The target is a bacterial nucleoside 2-deoxyribosyltransferase.

Target sequence: MKIYLAIKFHEDFSNRELIDQISSVLVSSGNEVTVLARDYEKWGEVKFSPDELMKLTFKITEESDLLLVEFSEKGVGLGIEAGYAHAKSVPIIVIAKTGSDISSTMQGIAKRVIFYNDPSELSVINL

Starting minibinder sequence: QPARSPEEYEQARALKDALIELVRRAGDQEDAEFLEAFDDDGDDDVREFLQAAIEIYEEILAQ

In silico complex, binder last:
């Protein structure tokens, strides 16, 4: 599948390792994975205006088979992408660290909510 | 290009403004800046998107 992995990007790149781990597991399961921060922003080397970035994320979402949302950080920035995928009828799956609080609306629009402790657990997920 | 009714444009504008306020209250200044740049022409997809995003942010802020 073509998966858009939506995850809160930190300007200090503090979650880059988590992003790489999740992406690697999904690719090893036979998927194509897009991550905006890695694949377009090149971990900060390429800058987009806010308008360009929003249009880009919407285009990526529409072209994907699945929006996979990592929602451990309350998804403050992810509500926009999830709302758009829902409006375009793109399937949504939510993943989050065990113990995360997932909004009721996100649970209602997602096909599945999956809790994990270590990214390697995602290798057995049938998406 | 079919014209949107004045009510549809007003609804889309109101939804966008509401979402921007919620996003700022949630501490998402970067996403608020994205929304300010977003072209909201009153399309059905735009209104549905804005409504879903508002609901998500309202639930986050209710905690």
């Amino acid at each position: 599948m073509k998966i858009y992995l939506a995850i809160k990007f930190h300007e200090d790149f503090s979650n880059r390792e988590l992003i790489d781990q999740i992406s690697s597991v999904l690719v090893s399961s036979g998927n194509e994975v897009t991550v905006l921060a890695r694949d377009y922003e090149k971990w900060g080397e390429v800058k987009f205006s806010p308008d360009e970035l929003m249009k880009l994320t919407f285009k990526i979402t529409e072209e994907s088979d699945l929006l996979l949302v990592e929602f451990s950080e309350k998804g403050v920035g992810l509500g926009i992408e999830a709302g758009y995928a829902h409006a375009k009828s793109v399937p949504i799956i939510v993943i989050a660290k065990t113990g995360s609080d997932i909004s009721s609306t996100m649970q209602g629009i997602a096909k599945r909510v999956i809790f994990y402790n270590d990214p390697s657990e995602l290798s057995v997920i049938n998406l | 290009q079919p014209a949107r009714s004045p009510e549809e444009y007003e609804q889309a504008r109101a939804l966008k403004d509401a979402l921007i306020e919620l996003v700022r209250r949630a501490g998402d200044q970067e996403d608020a800046e994205f929304l300010e740049a977003f072209d909201d022409d009153g399309d059905d997809d735009v209104r549905e998107f804005l409504q879903a995003a508002i609901e998500i942010y309202e639930e986050i802020l209710a905690q």

All structures here are computed, and every effect on binding is a prediction drawn from them, not a measurement.

The first mutant changes binder alanine 53 to leucine, in helix 3, and with it in place predicted binding falls. Neither the starting design nor the mutant can be placed reliably on the target, so contacts cannot explain the drop. The starting design remains the reference, meaning the best design so far, on which each mutant is built and against which it is judged.

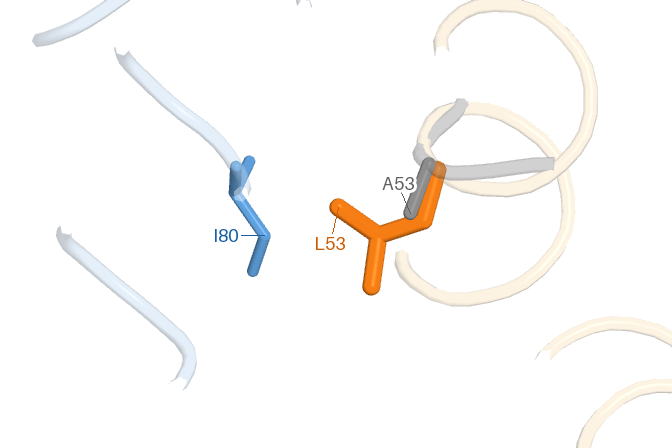
Alanine 53 to leucine near target Ile80, with the old binder laid onto the new pose, the old side chain in gray, the new one in orange and the target in blue. Throughout, dashed lines are the polar contacts of just the one model drawn; the text counts only contacts that most of the models share.

Binding-wise, the isoleucine 56 to aspartate mutant is predicted to be impaired. A hydrophobic side chain on helix 3 becomes a short, charged one that generally favors helices less. That may contribute, but the binding mode is uncertain both before and after.

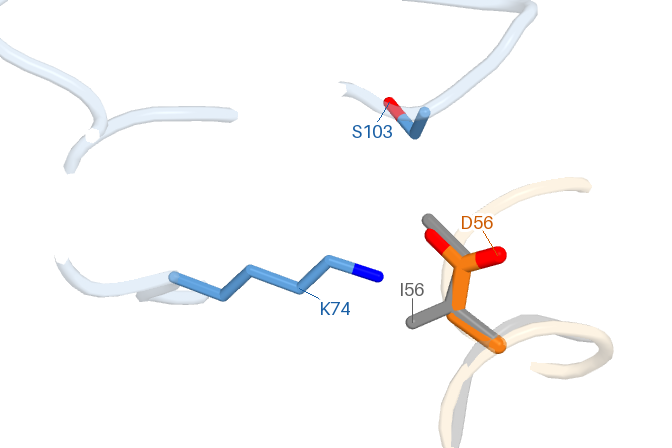
Isoleucine 56 to aspartate near target Lys74 and Ser103, with the old binder laid onto the new pose.

For modelled binding to the target, isoleucine 60 to arginine is harmful. It puts a long, positive side chain near the end of helix 3. The binder still has no settled position, leaving no dependable contacts to interpret.

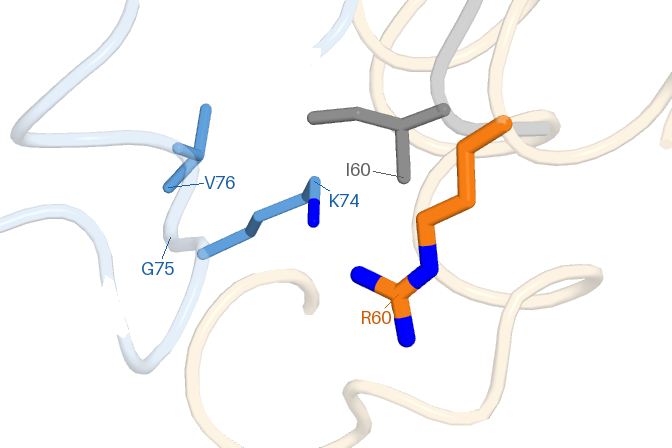
Isoleucine 60 to arginine, with target Lys74, Gly75 and Val76.

Together, aspartate 39 to serine, glutamate 48 to isoleucine and phenylalanine 49 to alanine appear to improve predicted binding, and the binder now takes a well-defined position. Its loop residue Ser39 hydrogen-bonds to target Asp51, including through the backbone. On helix 3, Ile48 rests against target Ala87, and Ala49 fits against target Ile80, Gly83 and Tyr84.

The old aspartate may have been repelled by Asp51, and the phenylalanine may have been too large to let helix 3 approach the target helix. No mutation is tested alone, so the credit belongs to the set. All three are carried into the new reference.

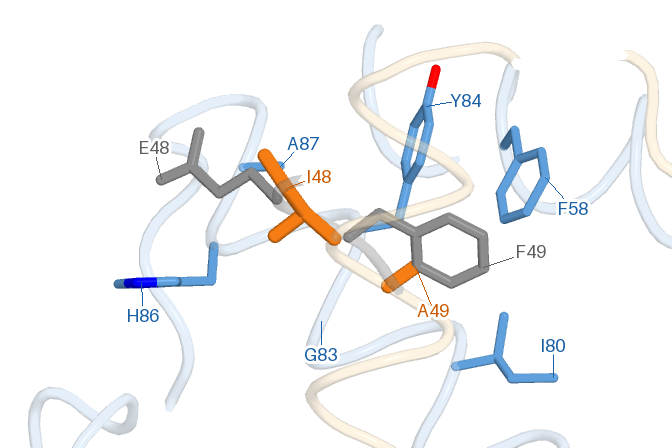
Phenylalanine 49 to alanine and glutamate 48 to isoleucine, with target residues including Ile80, Gly83, Tyr84 and Ala87.

Relative to that reference, glutamate 59 to tryptophan is expected to be detrimental to binding. Binder Glu59 lies against target Ser103 and Ser104 and hydrogen-bonds to the backbones and side chains of Ser104 and Thr105. A carboxylate suits this spot at the start of a target helix, where backbone amides tend to need partners. Tryptophan cannot accept those bonds, and the mutant's placement becomes uncertain.

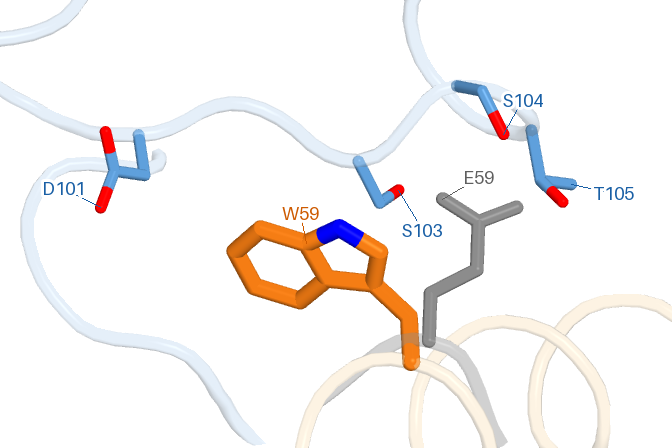
Glutamate 59 to tryptophan, with target Asp101, Ser103, Ser104 and Thr105.

With glutamate 59 to tyrosine in place, computed binding falls. The model again fails to settle on a complex. Tyrosine can hydrogen-bond, but a neutral hydroxyl on a bulky ring is probably a poor substitute for the carboxylate at target Ser104 and Thr105.

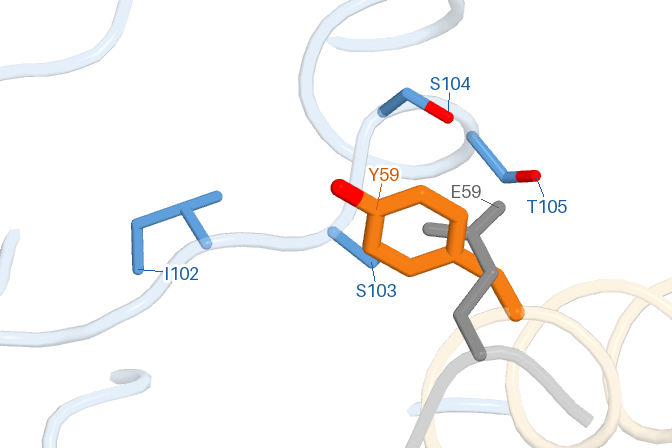
Glutamate 59 to tyrosine, with target Ile102, Ser103, Ser104 and Thr105.

The mutant combining aspartate 28 to tryptophan, leucine 35 to isoleucine and glutamate 55 to isoleucine is impaired in predicted binding. In the reference, binder Asp28 forms a salt bridge with target Lys8, Leu35 touches target Val76, and Glu55 lies against target Thr105. The mutant has no reliable binding mode. Losing the salt bridge or adding β-branched residues to helices could each be costly, and the effects cannot be separated.

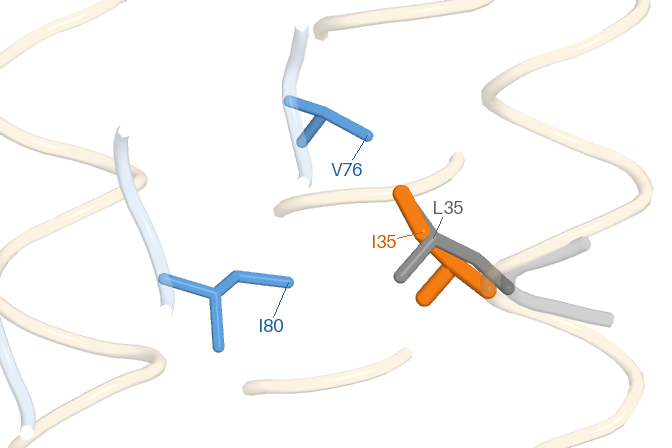
Leucine 35 to isoleucine, with target Val76 and Ile80.

Glutamate 21 to alanine appears to have essentially no effect on modelled binding. Neither side chain at this helix 1 position makes lasting contact with the target, which fits the result. The reference keeps Glu21.

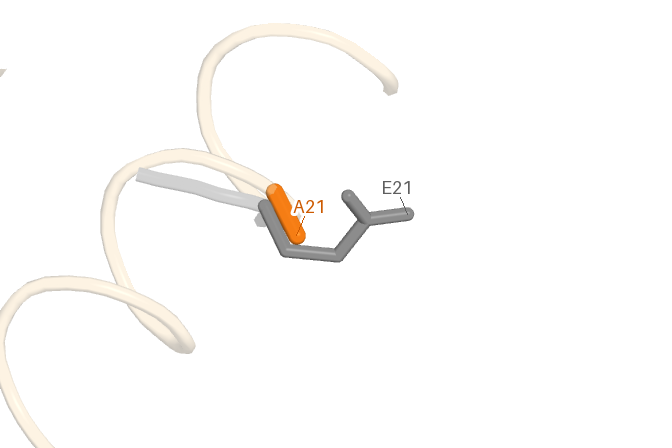
Glutamate 21 to alanine, with no target residue close enough to be drawn.

Leucine 19 to proline is predicted to be highly detrimental to binding. Binder Leu19 reaches from helix 1 to the hydrophobic target pair Val76 and Ile80. Proline lacks both that reach and the backbone amide hydrogen that a helix needs, so it may damage the fold as well as the contact. The complex is no longer well defined.

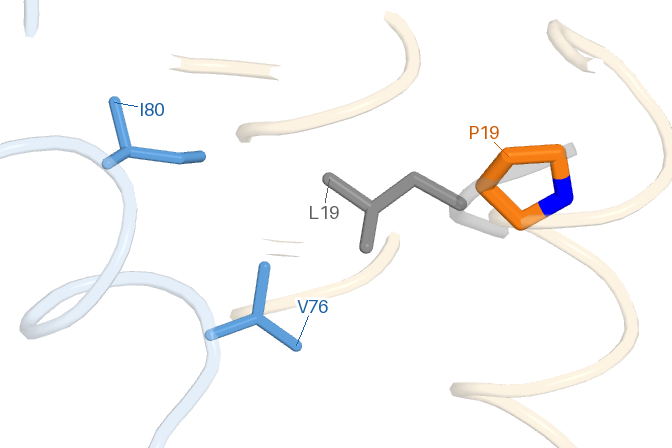
Leucine 19 to proline, with target Val76 and Ile80.

With aspartate 45 to alanine in place, predicted binding rises sharply. Binder Asp45, on helix 3, touches target Tyr84, Ala87 and Lys88 and forms a salt bridge with the lysine. Ala45 gives up the bridge and the Ala87 contact but still meets Tyr84 and Lys88. Elsewhere, binder Val46 gains contact with Tyr84, and binder Glu30 stops pressing against the like-charged target Glu11.

Plausibly, shielding a carboxylate from water beside Tyr84 costs more than the salt bridge repays, and alanine may also steady the helix. This mutant becomes the reference.

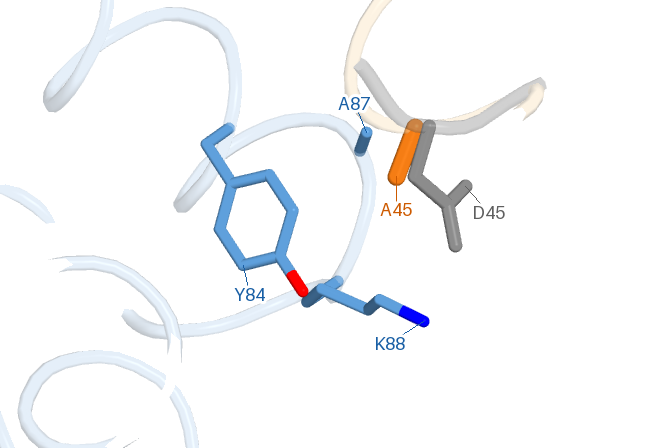
Aspartate 45 to alanine, with target Tyr84, Ala87 and Lys88.

Binding-wise, the mutant with leucine 35 to phenylalanine, isoleucine 48 to tryptophan and glutamate 59 to tyrosine is computed to be severely impaired. Large rings replace the side chains that meet target Val76, Ala87 and the stretch from Ser103 to Thr105, and the binder loses its defined position. Tyr59 is unfavorable alone in an earlier reference, but each mutation's share here is unknown.

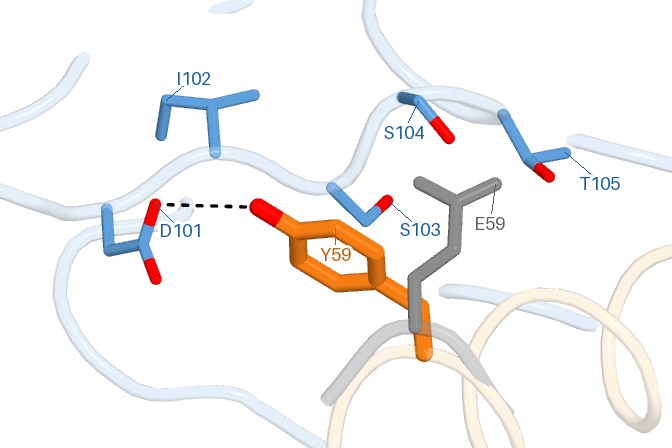
Glutamate 59 to tyrosine, with the target stretch from Asp101 to Thr105.

For predicted binding, phenylalanine 38 to leucine is beneficial. In the binder loop after helix 2, Phe38 touches target Met54, whereas Leu38 also reaches target Pro50 and Asp51. The smaller aliphatic side chain may fit the start of this target helix more comfortably while keeping the contact hydrophobic. Leu38 joins the reference.

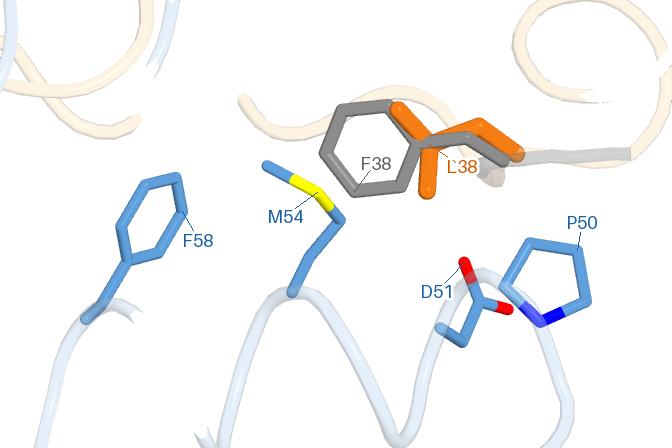
Phenylalanine 38 to leucine, with target Pro50, Asp51, Met54 and Phe58.

Aspartate 31 to leucine, alanine 45 to lysine and alanine 52 to leucine together appear to impair modelled binding greatly. Binder Asp31, on helix 2, forms a salt bridge with target Lys8, touches target Val76 and hydrogen-bonds to its backbone. Leucine can make neither polar interaction. Binder Lys45 would bring a positive charge near target Tyr84 and Lys88, and Leu52 might overfill the space where Ala52 grazes target Gly79, Gly83 and Thr105. These remain possibilities, since the mutant cannot be placed with confidence.

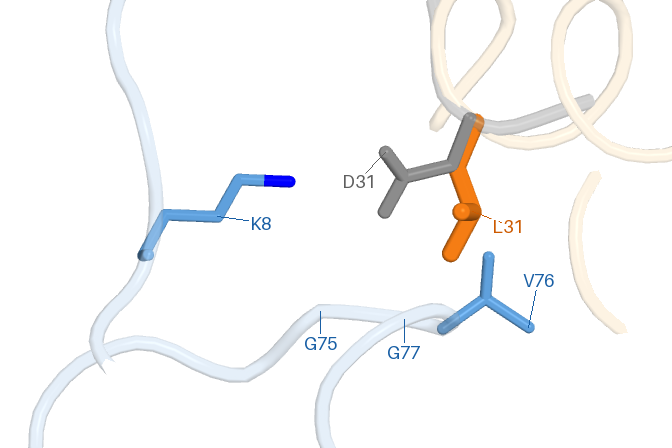
Aspartate 31 to leucine near target Lys8, Gly75, Val76 and Gly77, with the mutant laid onto the earlier design's pose.

Relative to the reference, leucine 35 to arginine is expected to be strongly detrimental to binding. Binder Leu35 sits against target Val76, and with arginine there no dependable complex emerges. The likely difficulty is accommodating a long, charged side chain on a nonpolar patch.

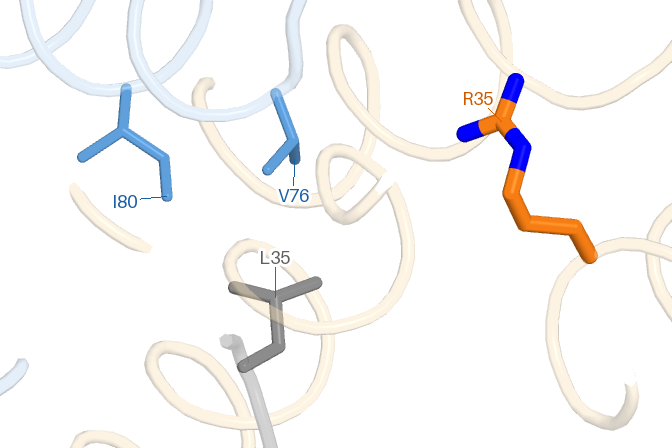
Leucine 35 to arginine near target Val76 and Ile80, with the mutant laid onto the earlier design's pose.

With leucine 38 to phenylalanine, alanine 45 to aspartate and isoleucine 48 to valine in place, predicted binding falls steeply. The contacts do little to explain it. Binder Val48 still meets target Ala87, and Asp45 regains its salt bridge with target Lys88. Phe38 here touches target Pro50, Asp51 and Met54 just as leucine does, so reach alone cannot account for leucine's earlier advantage. The loss is consistent with undoing two favorable mutations, while the effect of Val48 is not isolated.

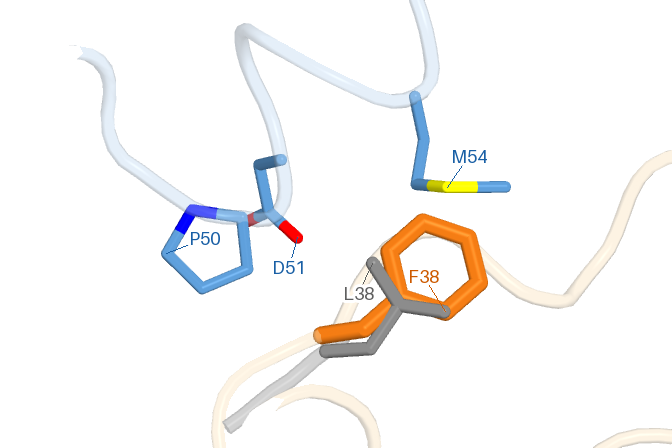
Leucine 38 to phenylalanine, with target Pro50, Asp51 and Met54.

Binding-wise, the alanine 52 to valine mutant is predicted to be improved. Binder Ala52 only brushes target Gly79, Gly83 and Thr105, while Val52 sits firmly against Gly83. Glycine leaves a shallow hollow on a helix surface, and valine's modest extra bulk probably fills it. Val52 is carried forward.

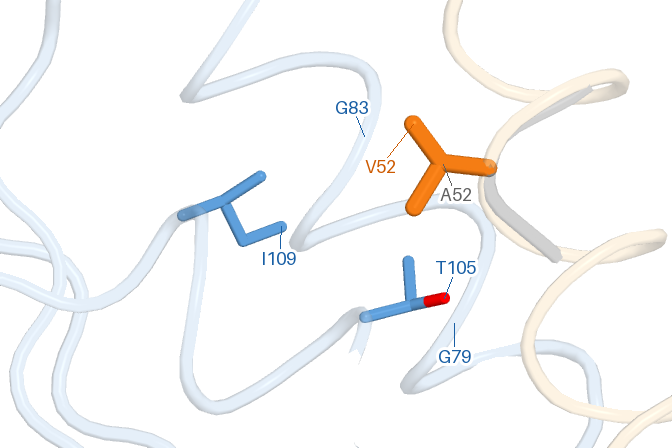
Alanine 52 to valine, with target Gly79, Gly83, Thr105 and Ile109.

Made in this new reference, isoleucine 56 to aspartate is very harmful to computed binding. Binder Ile56 lies against target Phe71 and Thr105. Asp56 still touches Phe71 and adds a hydrogen bond to target Ser103, but it loses Thr105, and binder Val46 parts from target Tyr84. The new bond apparently cannot offset replacing a hydrophobic group with a charge beside an aromatic ring.

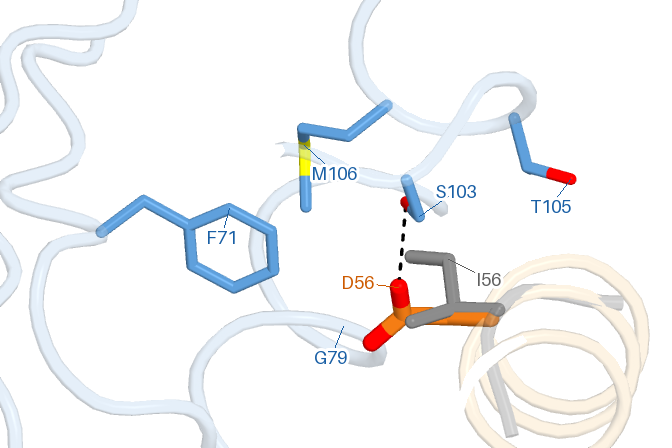
Isoleucine 56 to aspartate, with target Phe71, Gly79, Ser103, Thr105 and Met106.

Leucine 35 to tyrosine, isoleucine 56 to phenylalanine and glutamate 59 to glycine together appear to impair predicted binding severely. Both rings find new partners: binder Tyr35 meets target Val76 and Ile80 and hydrogen-bonds to the Gly77 backbone, while Phe56 touches target Phe71, Lys74, Gly75 and Ser103.

However, Gly59 retains none of the glutamate's contacts, binder Asp31 loses its salt bridge to target Lys8 and its bond to the Val76 backbone, and binder Leu19 leaves Ile80. The added bulk may displace polar anchors, though removing Glu59 could itself explain much of the loss.

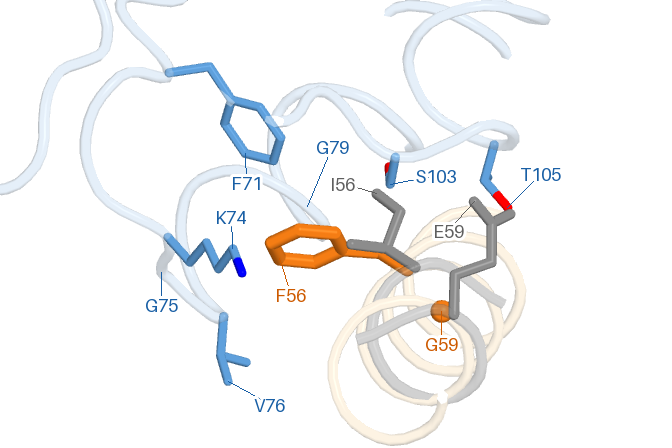
Isoleucine 56 to phenylalanine and glutamate 59 to glycine, with target residues including Phe71, Lys74, Gly75, Ser103 and Thr105.

Leucine 19 to valine is predicted to be highly detrimental to binding, and the binder's position becomes uncertain. Valine is hydrophobic, but it is shorter than leucine and less suited to a helix. Taken with the proline result, this suggests that position 19 needs leucine's reach toward target Val76 and Ile80, its support of helix 1, or both.

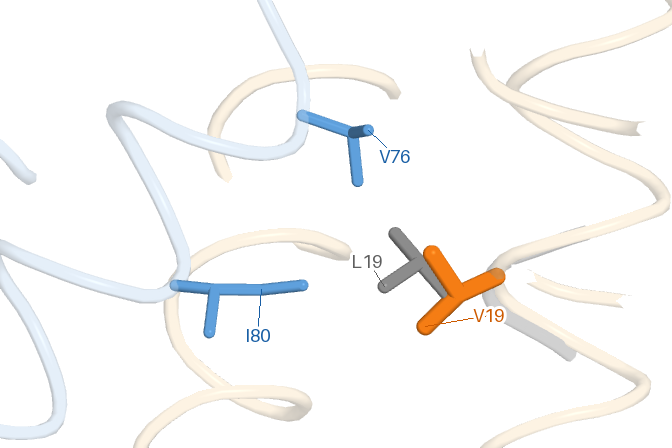
Leucine 19 to valine, with target Val76 and Ile80.

The best design overall carries aspartate 39 to serine, glutamate 48 to isoleucine, phenylalanine 49 to alanine, aspartate 45 to alanine, phenylalanine 38 to leucine and alanine 52 to valine. It is predicted to bind far better than the start, through a confidently modelled interface.

Final sequence: QPARSPEEYEQARALKDALIELVRRAGDQEDAEFLEALSDDGDDAVRIALQVAIEIYEEILAQ

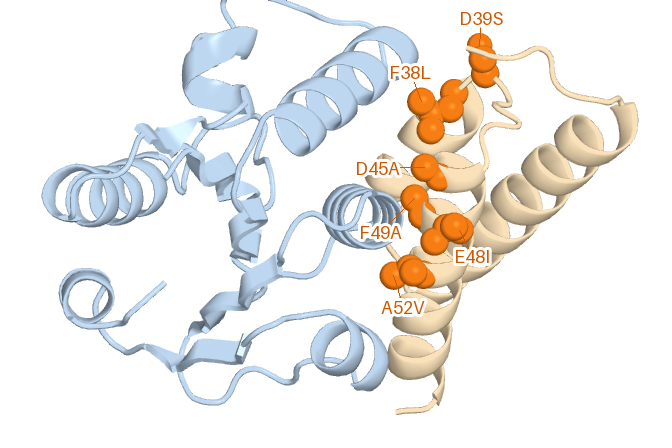
The whole final complex, with the target in pale blue, the binder in pale orange and the side chains that differ from the start as orange spheres.

The predictions favor a close, nonpolar fit between binder helix 3 and the target helix running through Gly79 to Lys88: small alanines at 45 and 49, isoleucine at 48 and valine at 52. Around it they favor aliphatic side chains, with Leu19 and Leu35 on target Val76, Leu38 on target Pro50 and Met54, and Ile56 on target Phe71. The preferred models also keep polar anchors, with Asp31 at target Lys8 and the Val76 backbone, Ser39 at target Asp51, and Glu59 at target Ser104 and Thr105. Of these anchors, only Glu59 is tested alone.

The predictions disfavor arginine at 35, aspartate at 45 or 56, aromatic rings at 59, and proline or valine at 19. On this target's hydrophobic patches, they prefer a well-fitted nonpolar side chain even when a charged one offers an extra salt bridge or hydrogen bond.